# Interface edits in a nanobody against HlyU

The target was the transcriptional activator HlyU from Alphaproteobacteria.

Target sequence, possibly a single domain: MSLFAKLFGGKSKPDATPKPESKPELYAADFRIFVEPIKEANGYRVAARIEKDIDGVTKTHMMIRADTMSSEDDARVASLHKAQVFIDQMGDGIFG

Starting nanobody, numbered sequentially along the chain: EVQLVESGGGLVQPGGSLTLSCAASGFTFGYADMAWYRQAPGKKRELVAGISFLGSIKYMDSVKGRFTISRDNAKNSVYLQMNSLRAEDTAVYYCATDIEGDFPDPDDGKLLWGQGTLVTVSS

A model of the two together, with the target as the first chain:
């Protein structure tokens, strides 16, 4: 049995449908980060929707993490920074 | 540019110890999930230990009690202290950053890797 399968959060992500929050955070080379932590029974899941227009098409990645935090404000800060790190690591590769 | 640079590998006798280090750059280290994976000759790369940006730690069963992962966010570094080394620990050890944060199967393409550092445990 893989250690991965049991410890860092489920492979099935919560199906949350919050409306988009306020205006996106713009980041490096026209990425748009919509900070959207997901309210759960035990806190706020780190999450963001990341968008970029490429060749006239809006590409979207839903970043949903296993990490939860008790404070909504902390979850929002973490969600933004995790999205920025993800973009720094992958660039446009996040859509592929 | 993302870079992960491993060091500290070498030849060691069974029962010995080594400390591996990984210096990271190109991203905000404090919000990155970091891990050590290893690949023995003829085997698939496998997770050894992972540490989340919140400090949660995961080990493969065969290294629990012998290996310790840690991070120093001020130095943008992650470490693997390996004690009580055995011949079966011989492998190339890779520092990795976990793009999506659940320490995935190495074949899924969800990890960024360093060049690796060779650890040889031999009598």
């Amino acid at each position: 049995m893989s250690l991965f399968a049991k410890l860092f959060g489920g492979k099935s992500k919560p199906d949350a449908t919050p409306k988009p929050e306020s205006k996106p955070e713009l980041y490096a080379a026209d990425f748009r980060i919509f900070v959207e932590p997901i309210k759960e029974a035990n806190g706020y899941r780190v999450a963001a929707r990341i968008e970029k227009d490429i060749d006239g098409v809006t590409k979207t990645h839903m970043m949903i993490r296993a990490d939860t935090m008790s404070s909504e404000d902390d979850a929002r800060v973490a969600s933004l920074h995790k999205a920025q790190v993800f973009i720094d690591q992958m660039g446009d590769g996040i859509f592929g | 540019e993302v870079q992960l640079v491993e060091s500290g590998g070498g030849l060691v006798q069974p029962g010995g110890s080594l400390t591996l280090s990984c210096a990271a750059s190109g991203f905000t280290f404090g919000y990155a999930d970091m891990a050590w994976y290893r690949q023995a000759p003829g085997k698939k790369r496998e997770l050894v230990a992972g540490i989340s940006f919140l400090g949660s730690i995961k080990y493969m069963d065969s290294v629990k009690g012998r290996f310790t992962i840690s991070r120093d966010n001020a130095k943008n570094s992650v470490y693997l202290q390996m004690n009580s080394l055995r011949a079966e620990d011989t492998a190339v050890y890779y520092c990795a950053t976990d793009i999506e944060g659940d320490f995935p199967d190495p074949d899924d393409g969800k990890l960024l890797w360093g060049q690796g550092t060779l650890v040889t445990v031999s009598s």

All structures and binding changes were predicted computationally, and none was confirmed by measurement.

## 1. I99V+P104G

The CDR3 edits I99V+P104G ranked higher than the starting design and became the template. I99 had packed against target F86 and M90. The smaller valine kept both, added target Q89 and formed a backbone hydrogen bond to target R65, while binder F27 lost Q89. Position 104 made no stable contact either way. A smaller side chain and a more flexible backbone may have helped the loop settle, but their effects were not separated.

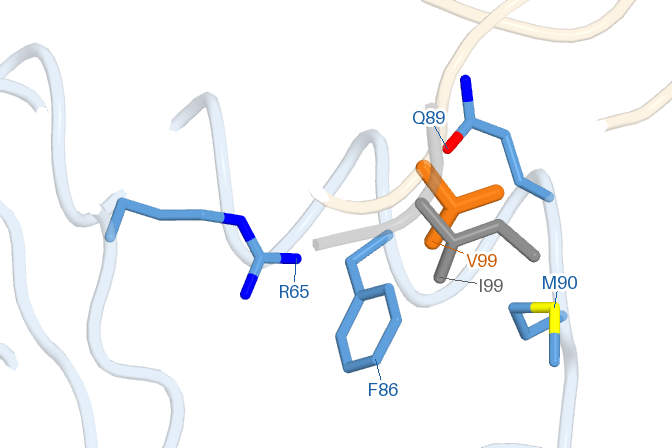
I99V beside target R65, F86, Q89 and M90, with the old side chain gray, the new one orange and target residues blue. Here and below, any dashes link polar atoms that lie close in one sampled model; the text goes by what most predictions agree on, which may be fewer bonds.

## 2. Y31L+F53Y

Y31L+F53Y was predicted to be very damaging. In the template, Y31 in CDR1 lay against target A78 and H81, with a backbone hydrogen bond to K82, and F53 in CDR2 covered target D67, A78 and K82. The variant could not be placed reliably, so neither the lost ring nor the added hydroxyl could be singled out.

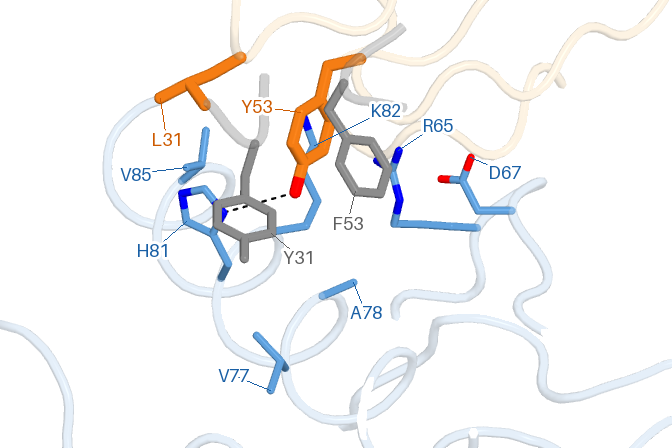
Y31L+F53Y with target D67, A78, H81 and K82.

## 3. T28I+F53W

Predicted affinity was higher with T28I+F53W, and both edits were carried forward. In CDR1, T28 had only grazed target V85 and D88, whereas isoleucine packed against Q84 and V85. W53 retained the phenylalanine's contacts, reached target M69 and hydrogen-bonded to D67, which an indole NH can do and a phenyl ring cannot. Binder F27 gained target D88, while binder D33 and L54 eased away from target D67. Added nonpolar surface at either edited position may have contributed.

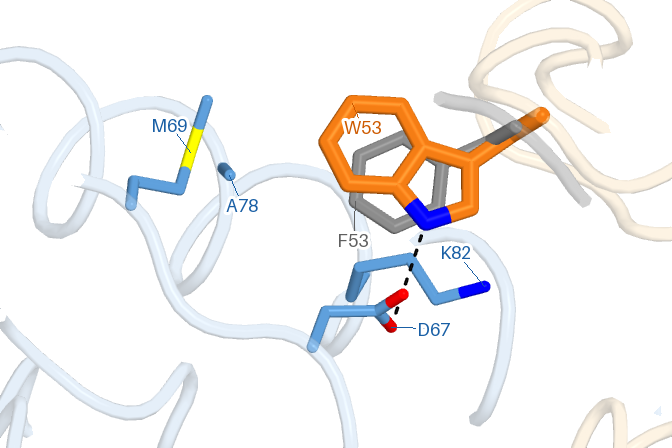
F53W with target D67, M69, A78 and K82.

## 4. Y31F+D98R

Y31F+D98R ranked far lower than the template. F31 kept the backbone bond to target K82 and the packing against H81, but lost the tyrosine's hydrogen bond to H81 and its contact with A78. In CDR3, R98 only brushed target Q89, as D98 had. Target R65 exchanged its bond to the binder's V99 backbone for a salt bridge with binder D33, and binder V2 met Q89. These changes did not establish a single cause.

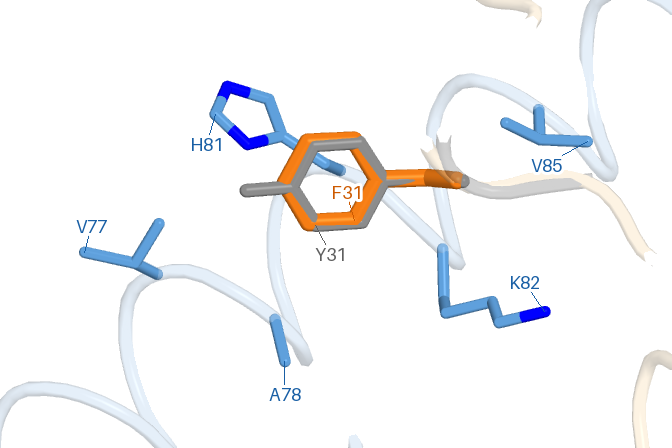
Y31F with target A78, H81 and K82.

## 5. Y31F+K110Y

The calculation strongly disfavored Y31F+K110Y. F31 packed against target A78, H81 and K82 without the hydrogen bond to H81, and binder D33 again paired with target R65. Neither lysine nor tyrosine at CDR3 position 110 had a lasting contact. The missing hydroxyl may have mattered in this background, although an indirect effect of K110Y remained possible.

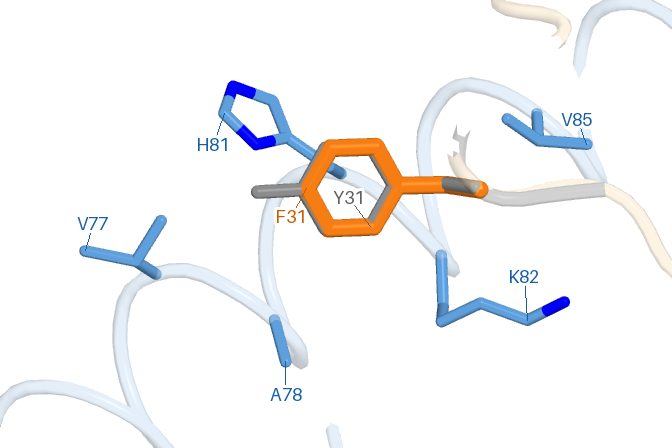
Y31F among target V77, A78, H81, K82 and V85.

## 6. Y31F+D108G

Predicted affinity was much lower for Y31F+D108G. No dependable complex was obtained. D108 in CDR3 had made no stable target contact, so any effect of the glycine may have come through loop flexibility or charge, and it could not be separated from that of Y31F.

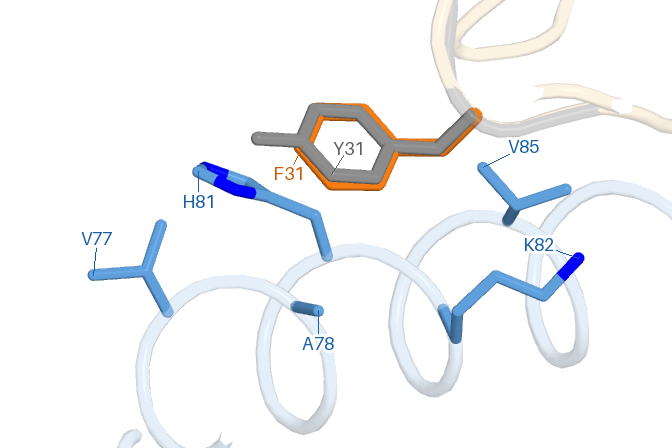
Y31F overlaid on the template's pose, near target A78, H81 and K82.

## 7. Y31F+D33E+D108G

Y31F+D33E+D108G ranked far below the template. D33 in CDR1 had formed a salt bridge with target K82, and glutamate offered the same charge on a longer side chain. The binding mode was again uncertain, showing only that D33E did not rescue the preceding pair.

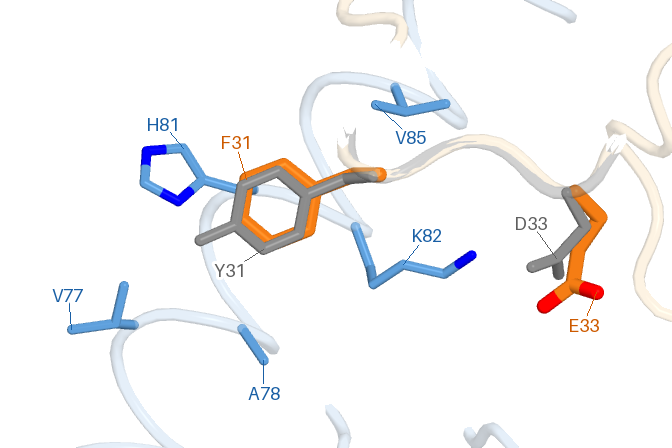
Y31F+D33E superimposed on the template's pose, with target H81, K82 and V85.

## 8. Y31F+K58E

Y31F+K58E was strongly disfavored by the calculation. F31 packed against target A78, H81 and K82 but lacked the hydrogen bond to H81. Position 58 in CDR2 had no steady partner with either charge. Nevertheless, the nanobody shifted, and target R65 engaged binder D33 and the backbone of E100. The added polar contacts did not translate into a better prediction.

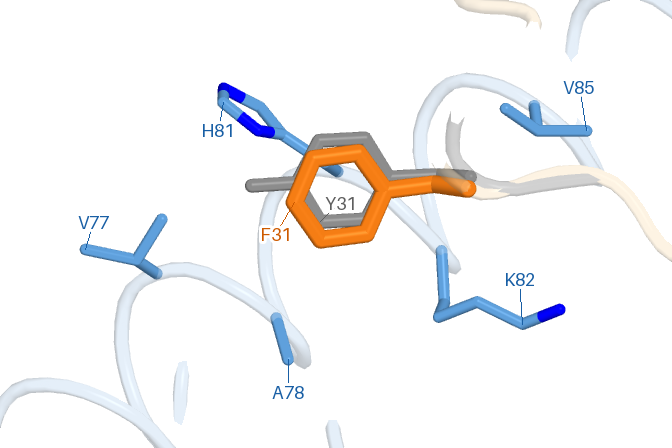
Y31F next to target V77, A78, H81 and K82.

## 9. I28M+L54I+L112F

I28M+L54I+L112F was predicted to be highly damaging. M28 kept target V85 but traded Q84 for H81, and I54 was as marginal to target D67 as L54 had been. In CDR3, F112 added target M90 to the leucine's contact with Q89. Flexible methionine may have suited the helix surface less well than branched isoleucine, but the contacts did not explain so large a drop.

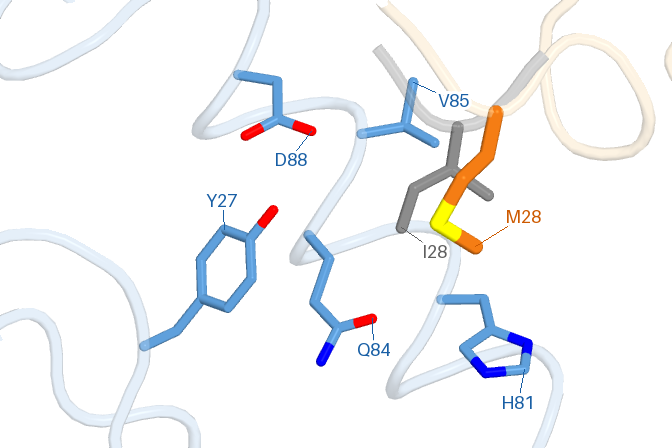
I28M with target H81, Q84, V85 and D88.

## 10. D33E+L112F

With D33E+L112F, predicted affinity was far lower. E33 preserved the salt bridge to target K82, and F112 again reached target M90 as well as Q89. Binder V2 and Y31 gained packing against target Q89 and K82, respectively. No lost contact accounted for the result, although L112F was shared with step 9, suggesting that the bulkier ring might fit poorly.

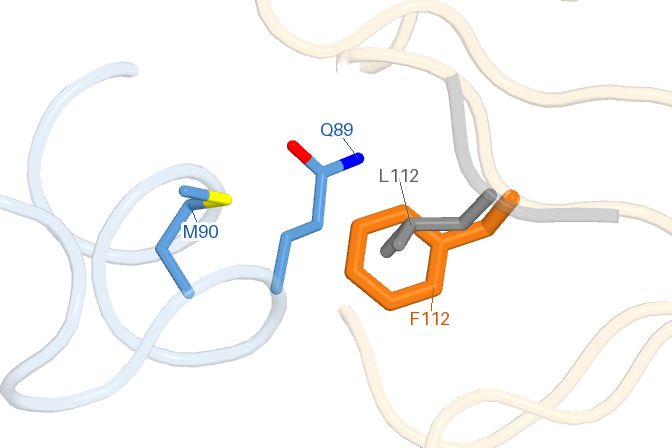
L112F with target Q89 and M90.

## 11. L54V+T97H

L54V+T97H ranked much lower than the template. The shorter V54 lost the leucine's faint contact with target D67. In CDR3, T97 had hydrogen-bonded to target Q89, and histidine kept such a bond while adding packing and a backbone bond to the same residue. Binder D33 and E100 also engaged target R65. The richer contacts left the decline unexplained.

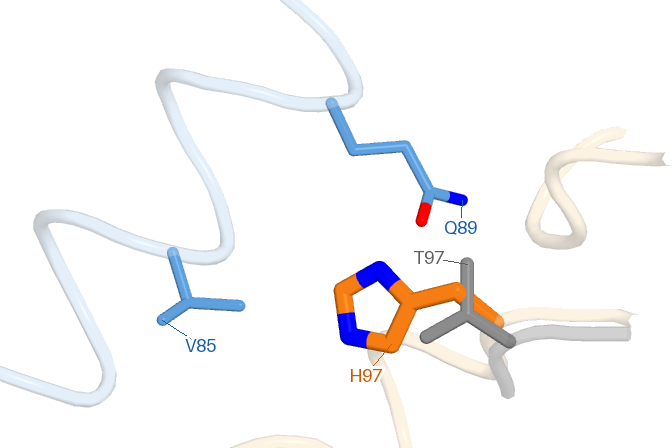
T97H with target V85 and Q89.

## 12. Y31F+W53F+D102P

The calculation heavily disfavored Y31F+W53F+D102P. It found no reliable placement for the variant. Reverting W53 removed the indole that had bonded to target D67 and reached M69. D102 had no stable contact in this template, but proline could have restricted the CDR3 backbone. Any of the edits may have contributed.

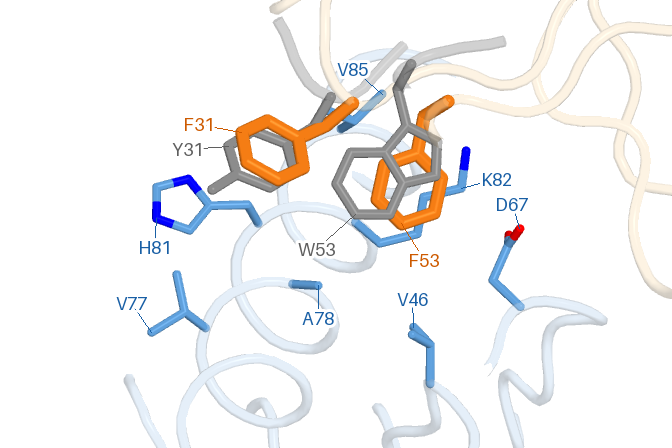
Y31F+W53F with target D67, A78, H81 and K82.

## 13. Y31K+A32Y+T97E

Y31K+A32Y+T97E was predicted to be severely damaging. K31 kept the backbone bond to target K82 but left A78 and H81 for V85. Y32 packed against target Q89, which alanine had scarcely reached, and E97 retained a hydrogen bond to it. The nanobody moved, bringing its S52 and L54 onto target D67 and its D33 to target R65, while its F27 and I28 lost target D88, Q84 and V85. This suggested that the new contacts were a poor substitute for the original CDR1 packing along the helix.

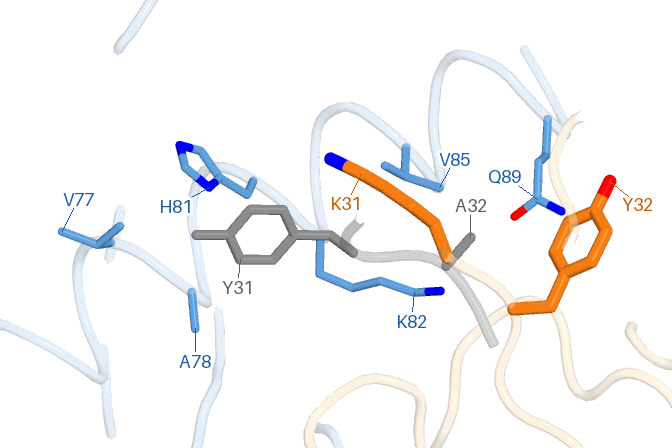
Y31K+A32Y with target A78, H81, K82, V85 and Q89.

## 14. Y31F+D33E+D98R

Y31F+D33E+D98R was predicted to be advantageous and became the new template. F31 lost the hydrogen bond to target H81 but kept the packing against A78 and H81 and the backbone bond to K82. E33 maintained the salt bridge with K82, and R98 bonded to target Q89 through its backbone. Binder E100 replaced V99 as a backbone partner of target R65 and packed against it, despite approaching the like-charged target D67.

Only D33E distinguished this variant from step 4, so the longer acid was decisive in that background, perhaps by reaching K82 from a better position. It had not sufficed in steps 7 and 10, indicating that its benefit depended on the accompanying edits.

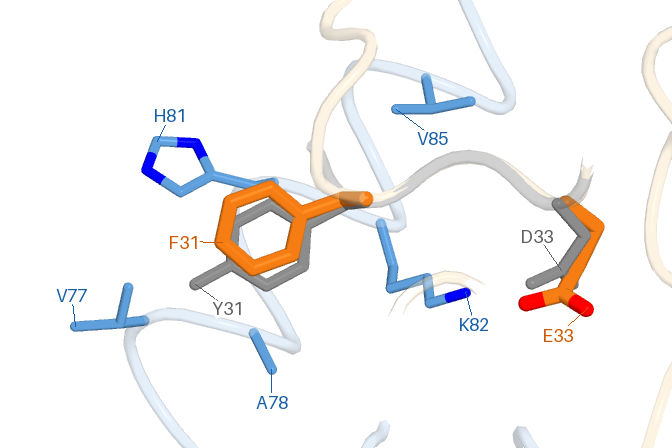
Y31F+D33E with target A78, H81 and K82, the previous binder overlaid on the new pose.

## 15. F103W+L112N

F103W+L112N ranked far lower than the new template. There, F103 in CDR3 packed against target R45, I64, R65 and A66 and formed a backbone-to-backbone hydrogen bond with I64, while L112 rested against target Q89. The variant gave no trustworthy complex. Tryptophan may have been too large for the site, or polar asparagine a poor replacement for leucine.

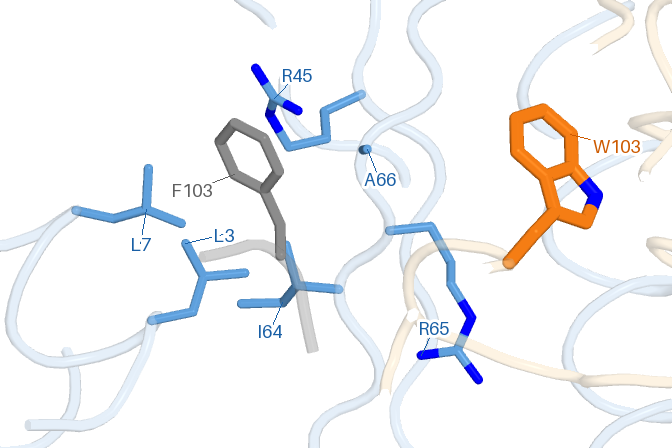
F103W placed on the template's pose, with target R45, I64, R65 and A66.

## 16. F103I+G104A+D105P

Predicted affinity fell sharply with F103I+G104A+D105P. I103 only skimmed target I64, R65 and A66, losing R45 and the backbone pairing. A104 and P105 gave up their predecessors' slight contact with target L3, although binder E100 gained packing against target K82. Removal of the ring, stiffening of the loop or both probably drew this segment off the target strand.

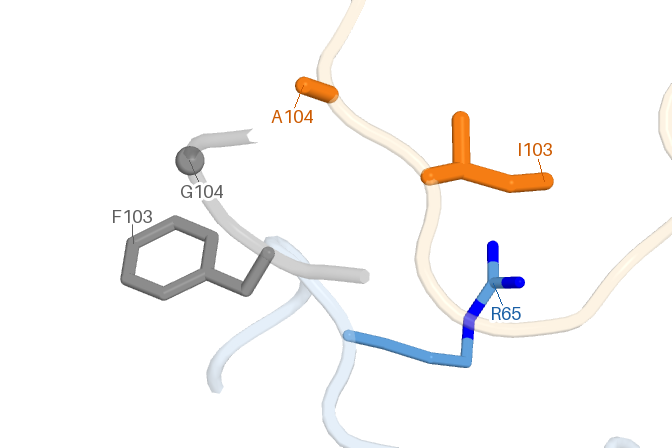
F103I+G104A near target R65, the previous binder overlaid on the new pose.

## 17. D102I+L112I

D102I+L112I was strongly disfavored by the calculation. In the template, D102 hydrogen-bonded to target H61 and formed a salt bridge with R65. Isoleucine could do neither and only grazed R65. I112 kept the contact with target Q89, but binder R98 and E100 lost their backbone bonds to Q89 and R65, and F103 lost target R45. Removing the acid plausibly loosened much of CDR3, although L112I may have shared the cost.

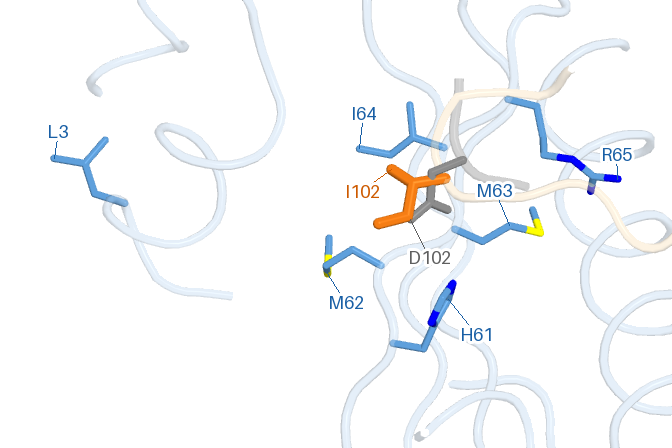
D102I with target H61, M63, I64 and R65.

## Final design and target preferences

The best design came from step 14 and carried T28I+Y31F+D33E+F53W+D98R+I99V+P104G. It ranked far higher than the start, and its interface was predicted with confidence.

Final sequence: EVQLVESGGGLVQPGGSLTLSCAASGFIFGFAEMAWYRQAPGKKRELVAGISWLGSIKYMDSVKGRFTISRDNAKNSVYLQMNSLRAEDTAVYYCATRVEGDFGDPDDGKLLWGQGTLVTVSS

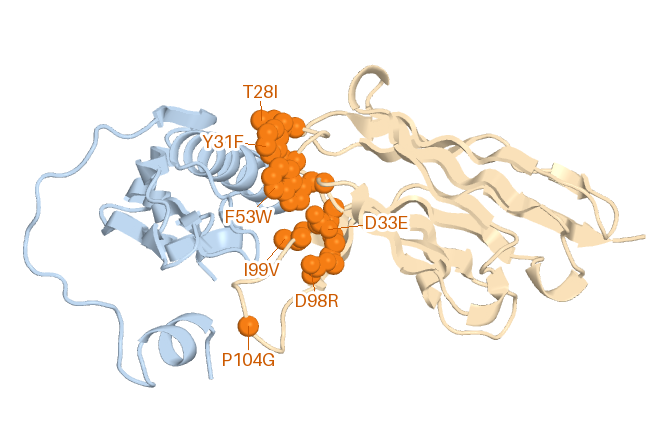
The final complex, with the target pale blue, the binder pale orange and side chains that differ from the start as orange spheres.

Along the target helix from A78 to M90, the predictions favored nonpolar packing by binder F27, a branched I28, an aromatic ring at 31, a compact V99 and L112. Polar contacts completed this face: acids at binder 33 and 100 paired with target K82, while T97 and the R98 backbone bonded to target Q89. Phenylalanine at 31 was favored only together with E33 and R98.

At the adjoining target strand and loop, the predictions favored tryptophan at binder 53, which both packed and hydrogen-bonded at target D67. They also favored an acid at 102 facing target H61 and R65, and phenylalanine at 103 with its backbone paired to target I64, followed by glycine.

The calculations argued against nonaromatic residues at 31, loss of the acid at 102, larger residues at 97 and replacement of F103 or L112, although each was tested only alongside other edits. Extra contacts alone were a poor guide, since several variants gained them and still had much lower predicted affinity.